Binding an AMP-binding enzyme from Pseudomonadaceae

The target is an AMP-binding enzyme from Pseudomonadaceae, possibly a single domain of it.

Target sequence: MRRIDGVQDAAVRLQGEGDEACLVGYVETRAEGAPGRVQIRRALHLSLPHYMIPSRIVLLESLPKTPSGKIDRKRLPEPA

Starting antibody Fv, numbered sequentially along each chain: VH: EVQLVESGAEVVKPGASVKMSCKASGYTSTNYNMHWIKQTPGQGLEWIGAIKIGNGDTSYTQKFKVKATLTSDKSSSTAYMQLSSLTSEDSAVYFCARDLPGLPGILAYWGQGTSVTVSS VL: DIVMTQSPASLTVSLGQRATISCRASKSLEIMGLNILHWYQQRPGQPPKLLIYLGSHLASGVPARFNGSGSGTDFTLNIHPVEEEDAATYYCQHFDDYTSTFGSGTKLEIK

Computed backbone of the complex, before any changes:
């Protein structure tokens, strides 16, 4: 998952319901040397099963965390 | 509204082949998978395989790689499954099912089933 | 391949009570925080119907008395209160890149 320079962490979240349901990927990137969306999507294909590849990618400087240090999926922003 | 209508029941002899169809309506996208599932009494549901309607890519459970052939006709929104070299073990109800566009493998819509009886 | 084990194979529950159905996988079904486990209901003479996807999300039109829970390798379908129309066989399912796997099924009868 973290095989590209500038990508520090990532998470996937379900968005929508029924036929509108899809997966959104949230990728934590460093401000310096951040990769483009194409590079990130290629890296995801190496790390995730095909059916888990998100239809949308949201880039963040930091992923929200719980006190235990796990990604806090409830605090992930809504994609545009 | 998405509807899947399967072809009618088949009674066939051992050694023959059968080809059944699953016609989709109420949805114009070709970016989904059509799945096929076998149901026999006592064995429950067995996934046979799937075909991506847009490009014809297929995948099969190892058990069914020789037994089943999946094809599709994009212009008529119809998926097909052919079963070859039939034996009594192939007598079952065969369902087609369509997954969700953004969530492959989640079988949201099902056909009514095609009954196949292999009778000597 | 992943082995999906359902228990019990059958159960009889009184109207208005709770039915609890278990599905256990031979390895974790959690990927990136999502549980790739789905539940289906099949009433006699009908095709299966999607009830719950990704462990706990209700499919459209499914009443709230159905509840999916669990994570990793152990998943539960709860029905409370049980109604007569719930007499059916219930299947869990996992889908990976190459194959789908169904559990062996649990038959629910109402007394």
């Amino acid at each position: 998952m973290r095989r590209i320079d500038g990508v520090q962490d990532a998470a996937v979240r379900l968005q929508g319901e029924g036929d509108e349901a899809c997966l959104v990927g949230y990728v934590e990137t460093r401000a310096e040397g951040a990769p483009g969306r194409v590079q990130i999507r290629r890296a995801l294909h190496l790390s995730l099963p095909h059916y888990m590849i998100p239809s949308r990618i949201v880039l963040l400087e930091s992923l929200p965390k719980t006190p235990s240090g796990k990604i806090d999926r409830k605090r992930l922003p809504e994609p545009a | 509204e998405v509807q899947l209508v399967e072809s009618g029941a088949e009674v066939v002899k051992p050694g023959a082949s059968v080809k059944m169809s699953c016609k989709a309506s109420g949805y114009t996208s070709t970016n989904y998978n059509m799945h096929w599932i076998k149901q026999t009494p006592g064995q429950g549901l067995e996934w046979i395989g799937a075909i991506k309607i847009g490009n014809g890519d297929t995948s099969y459970t190892q058990k069914f790689k020789v037994k089943a052939t999946l094809t599709s006709d994009k212009s008529s929104s119809t998926a097909y499954m052919q079963l070859s070299s039939l034996t009594s073990e192939d007598s079952a109800v065969y369902f087609c099912a369509r997954d969700l566009p953004g969530l492959p493998g989640i079988l949201a819509y099902w056909g009514q089933g095609t009954s196949v009886t292999v009778s000597s | 391949d992943i082995v999906m084990t359902q228990s019990p194979a059958s159960l009889t529950v009184s109207l208005g009570q709770r039915a609890t159905i278990s599905c256990r996988a031979s390895k974790s079904l959690e990927i990136m925080g999502l549980n790739i486990l789905h539940w289906y209901q099949q009433r006699p003479g009908q095709p299966p119907k999607l009830l719950i996807y990704l462990g706990s999300h209700l499919a459209s039109g499914v009443p709230a008395r159905f509840n999916g829970s669990g994570s990793g390798t152990d998943f539960t379908l709860n029905i409370h209160p049980v109604e007569e129309e719930d007499a059916a066989t219930y299947y869990c399912q996992h889908f990976d890149d190459y194959t789908s796997t169904f559990g062996s099924g649990t038959k629910l009868e109402i007394k």

Every structure and binding effect described here is computed, not measured.

1. The variant with light-chain isoleucine 31 to valine and tyrosine 53 to phenylalanine is predicted to engage the target about as strongly as the starting design, which remains the incumbent. The shorter Val31 keeps target Met52 but loses Pro49, while framework Phe53 adds target Ala21 to its Leu14 contact. These changes may offset each other.

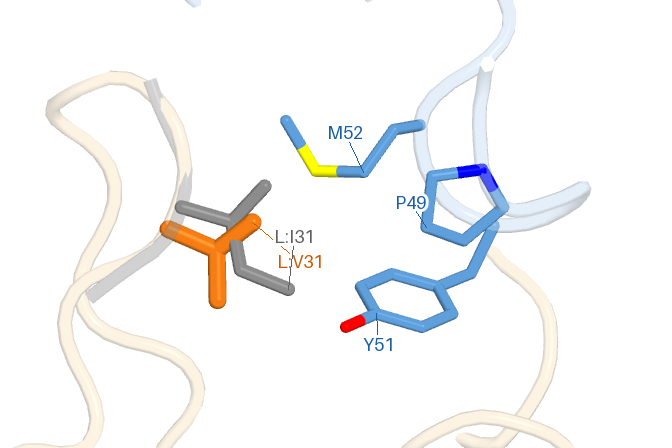
Light-chain isoleucine 31 to valine with target Pro49, Tyr51 and Met52 (old side chain gray, new orange, target blue). Throughout, dashed lines are the polar contacts of just the one model drawn; only those that persist from model to model count as bonds in the text.

2. Light-chain leucine 34 to glutamate and isoleucine 36 to arginine yield a looser predicted binder and are dropped. In the incumbent, these CDR-L1 residues rest against target Leu23, Met52 and Tyr51. The variant has no reliable pose, but charges plausibly suit this hydrophobic patch poorly.

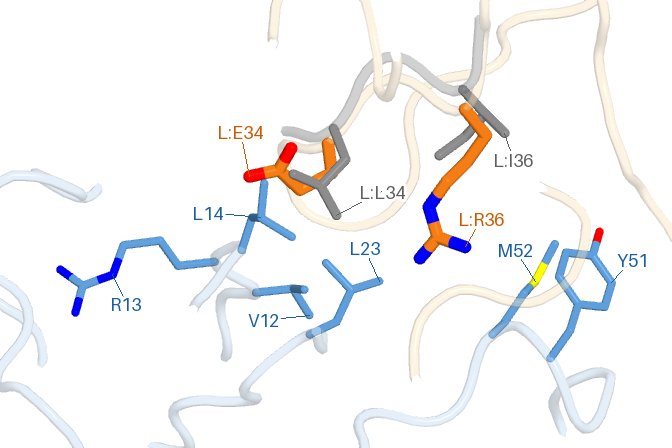
Light-chain leucine 34 to glutamate and isoleucine 36 to arginine, with target Leu23, Tyr51 and Met52.

3. Given light-chain glycine 33 to tyrosine and leucine 34 to isoleucine, the binder is predicted to bind better, and this design becomes the incumbent. Gly33 only grazed target Arg73. Tyr33 covers target Asp9, Ala10, Ala11 and Ile71, hydrogen-bonds to Asp9 and takes over light-chain Met32's backbone bond to Arg73. Ile34 trades target Leu23 and Met52 for Val12, with which Met32 now forms a backbone-to-backbone hydrogen bond. The added coverage and backbone pairing may both help.

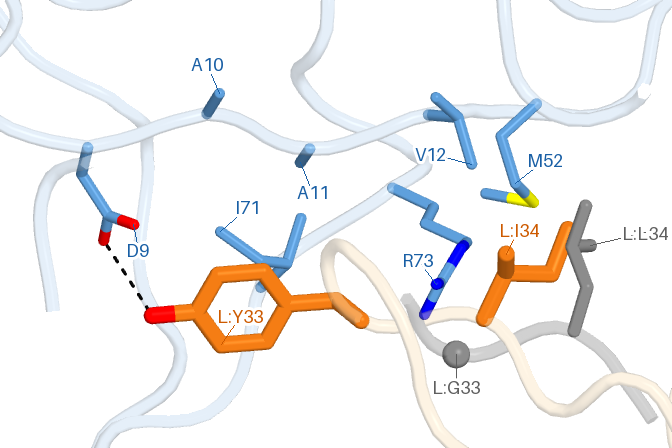
Light-chain glycine 33 to tyrosine and leucine 34 to isoleucine, with target Asp9, Ala11, Val12, Ile71 and Arg73.

4. The modeled complex suggests that heavy-chain tyrosine 109 to arginine with light-chain isoleucine 31 to alanine loosens binding, so the incumbent stands. Tyr109 only brushed target Asp19, and Arg109 finds no steady partner. Ala31 gives up target Met52 for faint contact with Ser47 and Leu48, perhaps because a methyl group is too short.

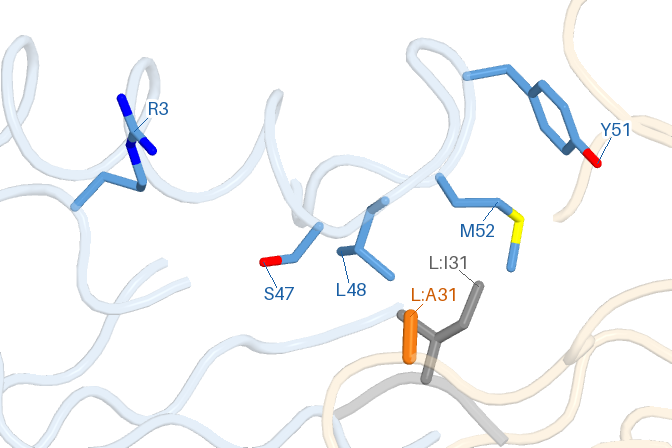
Light-chain isoleucine 31 to alanine, with target Ser47, Leu48 and Met52.

5. Should the binder carry light-chain tyrosine 33 to methionine and aspartate 97 to threonine, its predicted affinity falls, and neither is kept. Met33 holds target Arg73 but loses the ring's other contacts. In CDR-L3, Thr97 lies against target Tyr51, giving up Pro49 and the hydrogen bond to the His50 backbone. Either loss could be responsible.

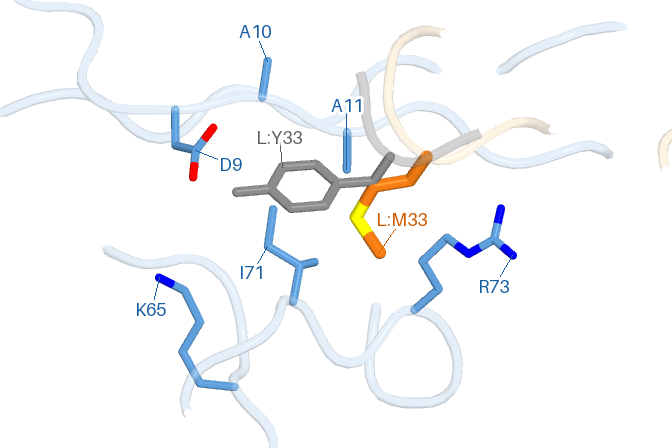
Light-chain tyrosine 33 to methionine, with target Asp9, Ala11, Ile71 and Arg73.

6. The variant combining heavy-chain leucine 100 to threonine and tyrosine 109 to leucine with light-chain tyrosine 33 to valine and isoleucine 36 to leucine is predicted to engage far less strongly than the incumbent, which stays. The original residues met target Gly18, Asp19, the Asp9–Ala11 stretch, and Tyr51 with Met52, respectively. Losing the Tyr33 ring may contribute, but without a dependable pose the cause is unclear.

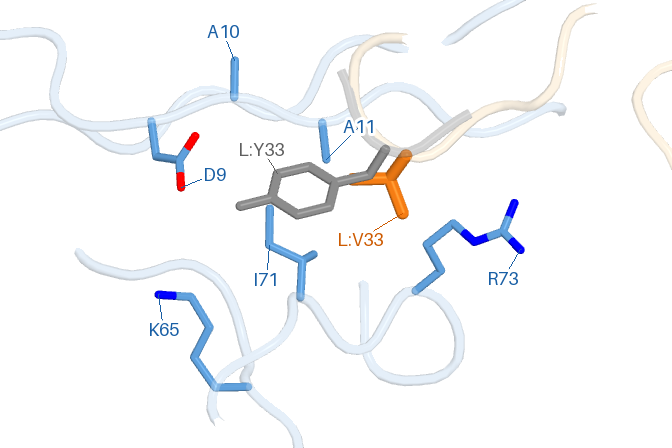
Light-chain tyrosine 33 to valine, with target Asp9, Ala11, Ile71 and Arg73.

7. Heavy-chain leucine 100 to methionine, with light-chain isoleucine 36 to alanine and phenylalanine 95 to aspartate, yields a looser predicted binder and is set aside. Met100 preserves contact with target Gly18, and Ala36 keeps Tyr51 but loses Met52. Asp95 contacts Tyr51 more closely than Phe95 did and adds a backbone hydrogen bond. The contacts leave the decline unexplained, though placing a charge against an aromatic ring may be costly.

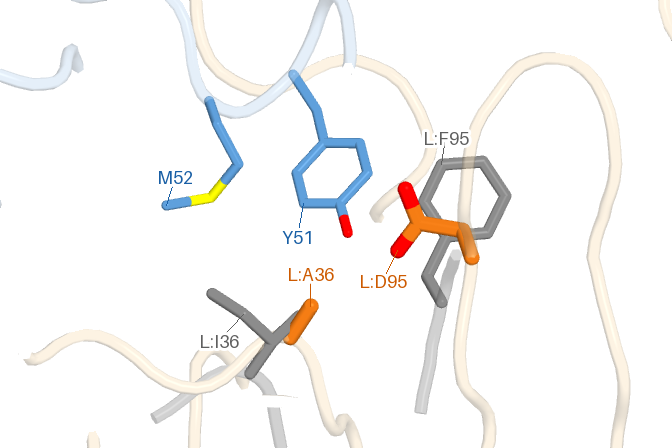
Light-chain phenylalanine 95 to aspartate and isoleucine 36 to alanine, with target Tyr51 and Met52.

8. If given heavy-chain arginine 98 to tyrosine, proline 101 to leucine and proline 104 to valine, plus light-chain tyrosine 98 to tryptophan, the binder is expected to bind far worse, so the incumbent holds. In CDR-H3, Arg98 formed a salt bridge with target Asp19, and the prolines lay against Asp19 and Tyr51. Light-chain Tyr98 only skimmed target His50. No trustworthy pose emerges, but removing the charge and the loop-stiffening prolines may undo this grip.

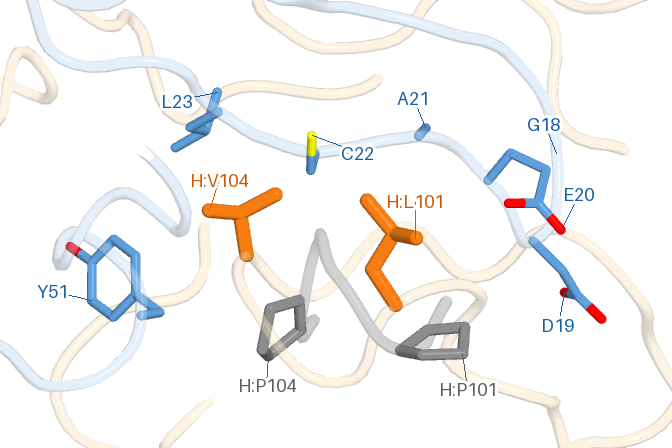
Heavy-chain proline 101 to leucine and proline 104 to valine, laid onto the earlier design's pose, with target Asp19 and Tyr51.

9. Modeling suggests that light-chain isoleucine 36 to glutamate with histidine 94 to phenylalanine greatly loosens binding, and both are discarded. Ile36 sat against target Tyr51 and Met52, while His94 lightly touched Tyr51. The variant cannot be placed with confidence. As in design 2, a charge at position 36 is a suspect.

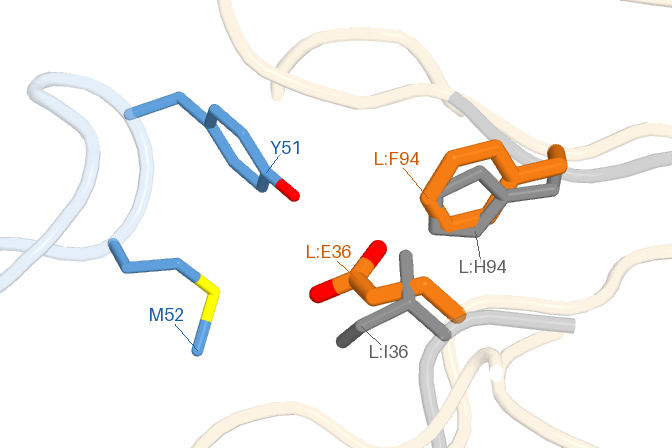
Light-chain isoleucine 36 to glutamate and histidine 94 to phenylalanine, with target Tyr51 and Met52.

10. Should the binder carry heavy-chain glycine 102 to arginine and alanine 108 to proline, plus light-chain phenylalanine 95 to tyrosine, its predicted affinity rises, making this the incumbent. Arg102 packs against target Cys22, which glycine only grazed, although heavy-chain Leu103 loses target Leu14. Pro108 makes no steady contact, and Tyr95 still just brushes target Tyr51. Added packing or a stiffer CDR-H3 could explain the gain.

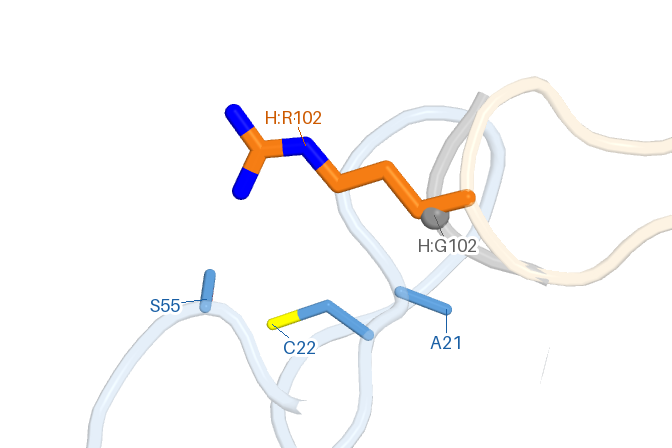
Heavy-chain glycine 102 to arginine, with target Ala21, Cys22 and Ser55.

11. The variant with light-chain tyrosine 33 to glycine, isoleucine 34 to leucine, isoleucine 36 to serine and tyrosine 95 to phenylalanine is predicted to engage less strongly than the incumbent and is not kept. Leu34 regains target Leu23 and Met52, Ser36 loses Met52, and Phe95 changes little. The ring's contacts at position 33 vanish, as does light-chain Met32's backbone bond to target Val12. Reversing the gains of design 3 probably contributes.

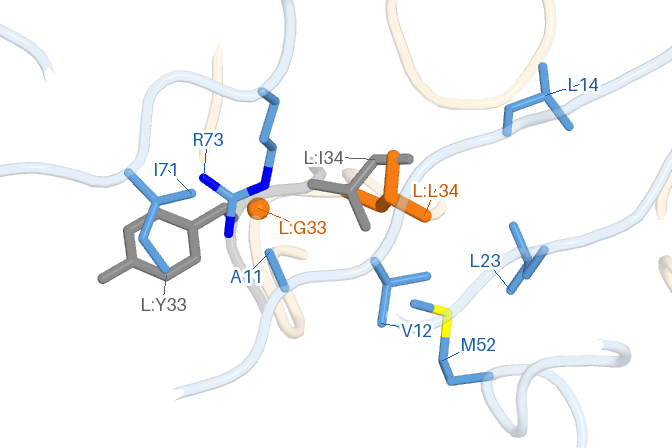
Light-chain tyrosine 33 to glycine and isoleucine 34 to leucine, with target Ala11, Val12, Leu23, Met52 and Arg73.

12. Heavy-chain leucine 103 to valine with light-chain tyrosine 53 to valine yields a looser predicted binder, leaving the incumbent in place. Val103 swaps target Ala21 for Leu14, and Val53 keeps Leu14. The pose shifts, however: light-chain Met32 finds target Ile4 and Ser47 but loses Ala10, Ala11 and its Val12 backbone bond. The larger side chains may help seat the whole binder.

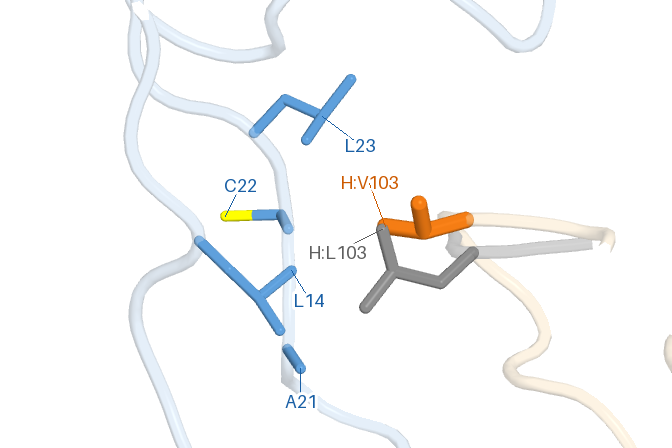
Heavy-chain leucine 103 to valine, with target Leu14, Ala21, Cys22 and Leu23.

13. Given light-chain methionine 32 to leucine, isoleucine 36 to alanine, serine 56 to tyrosine and threonine 99 to glycine, the binder is predicted to bind better and becomes the incumbent. Leu32 preserves methionine's contacts with target Met1, Ala10, Ala11, Val12 and Leu48, including the backbone bond. Ala36 releases target Met52, while light-chain Ile34 picks up Met52 and Arg13. Tyr56 brushes target Arg73, and Gly99 makes no steady contact. Light-chain Tyr33 leaves target Asp9 and Ala10 to pack against Arg73. CDR-L1 may fit more snugly, but no single substitution can be credited. Ala36, also present in design 7, is evidently tolerated here.

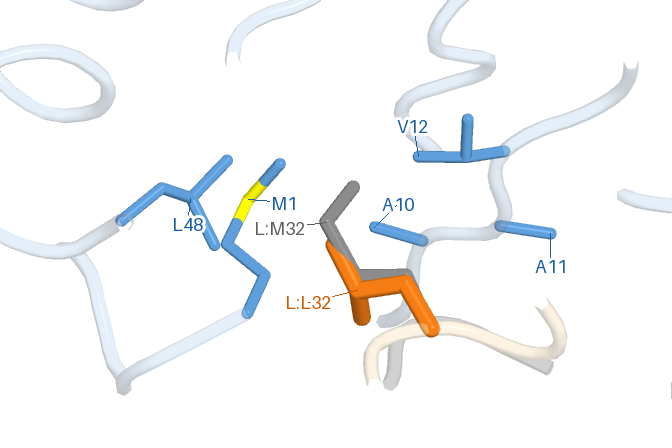
Light-chain methionine 32 to leucine, with target Met1, Ala10, Ala11, Val12 and Leu48.

14. The modeled complex suggests that light-chain leucine 32 to valine with tyrosine 33 to lysine loosens binding, so neither carries forward. Val32 retains only target Val12, without the backbone bond, and Lys33 retains only Arg73, a like charge. Light-chain Ile34 and Ala36 also lose contacts, suggesting that the original pair anchors the loop.

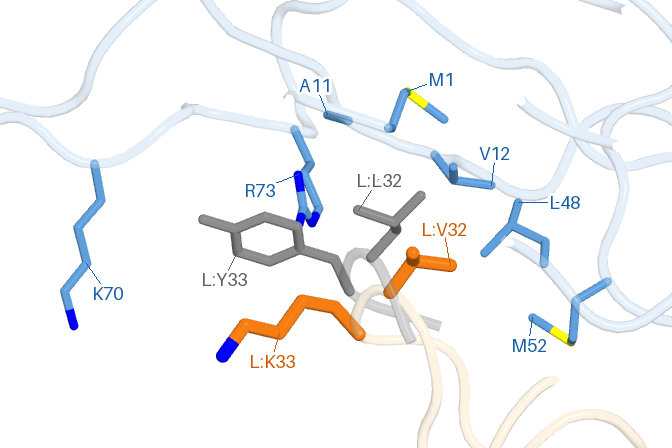
Light-chain leucine 32 to valine and tyrosine 33 to lysine, with target Ala11, Val12, Leu48 and Arg73.

15. Should the binder carry heavy-chain arginine 98 to glutamine and arginine 102 to lysine, plus light-chain aspartate 97 to glutamine, its predicted affinity falls, and the incumbent stays. Lys102 keeps target Cys22 and gains a salt bridge to Glu20, while heavy-chain Tyr109 gains a hydrogen bond to target Asp19. But Gln98 forfeits the Asp19 salt bridge, and Gln97 loses the hydrogen bonds to target His50 and Tyr51. These losses apparently outweigh the gains.

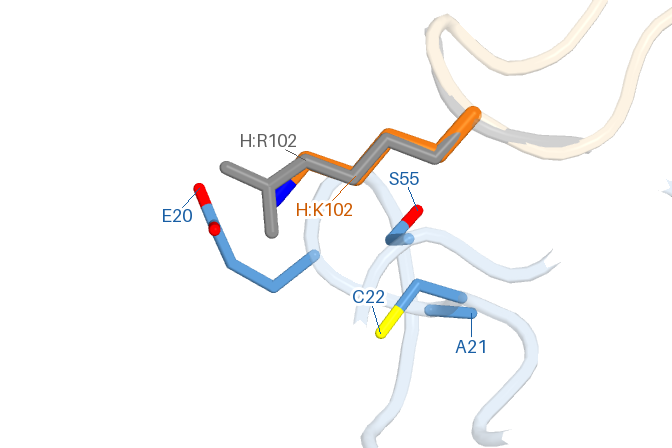
Heavy-chain arginine 102 to lysine, with target Glu20, Ala21 and Cys22.

Design 13 is the best overall, combining its own substitutions with those of designs 3 and 10. It is predicted to bind far better than the starting design, with moderate confidence in the modeled interface.

Final sequence: VH: EVQLVESGAEVVKPGASVKMSCKASGYTSTNYNMHWIKQTPGQGLEWIGAIKIGNGDTSYTQKFKVKATLTSDKSSSTAYMQLSSLTSEDSAVYFCARDLPRLPGILPYWGQGTSVTVSS VL: DIVMTQSPASLTVSLGQRATISCRASKSLEILYINALHWYQQRPGQPPKLLIYLGYHLASGVPARFNGSGSGTDFTLNIHPVEEEDAATYYCQHYDDYGSTFGSGTKLEIK

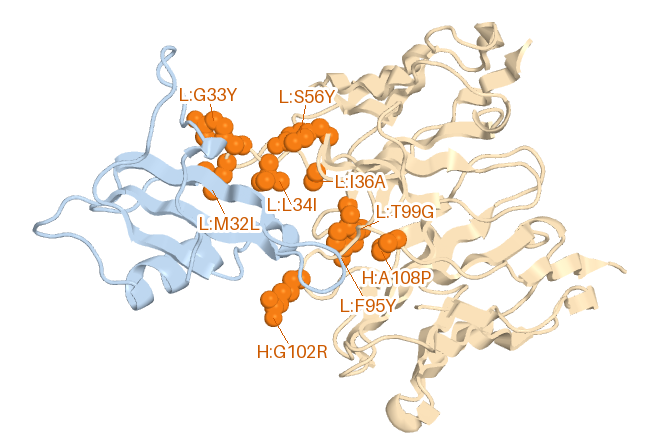
The final complex, with the target pale blue, the binder pale orange and side chains that differ from the start as orange spheres.

Because substitutions always came in groups, each positional preference is an inference. On the light chain, the predictions favor a hydrophobic CDR-L1. This means isoleucine or valine at 31 against target Met52, leucine or methionine at 32 with its backbone paired to target Val12, tyrosine at 33 over target Ala11, Ile71 and Arg73, and isoleucine at 34. Beside target Tyr51, they favor alanine or isoleucine at 36 and an aromatic at 95, with Asp97 hydrogen-bonding to the target's His50 and Tyr51. An aromatic at 53 suits target Leu14.

On the heavy chain, they favor Arg98 opposite target Asp19, Arg102 against target Cys22, Leu103 on target Ala21 through Leu23, and keeping the prolines at 101 and 104.

They disfavor charges at light-chain 34, 36 and 95, shrinking the hydrophobic anchors at light-chain 32 or heavy-chain 103, and replacing light-chain Tyr33, light-chain Asp97 or heavy-chain Arg98.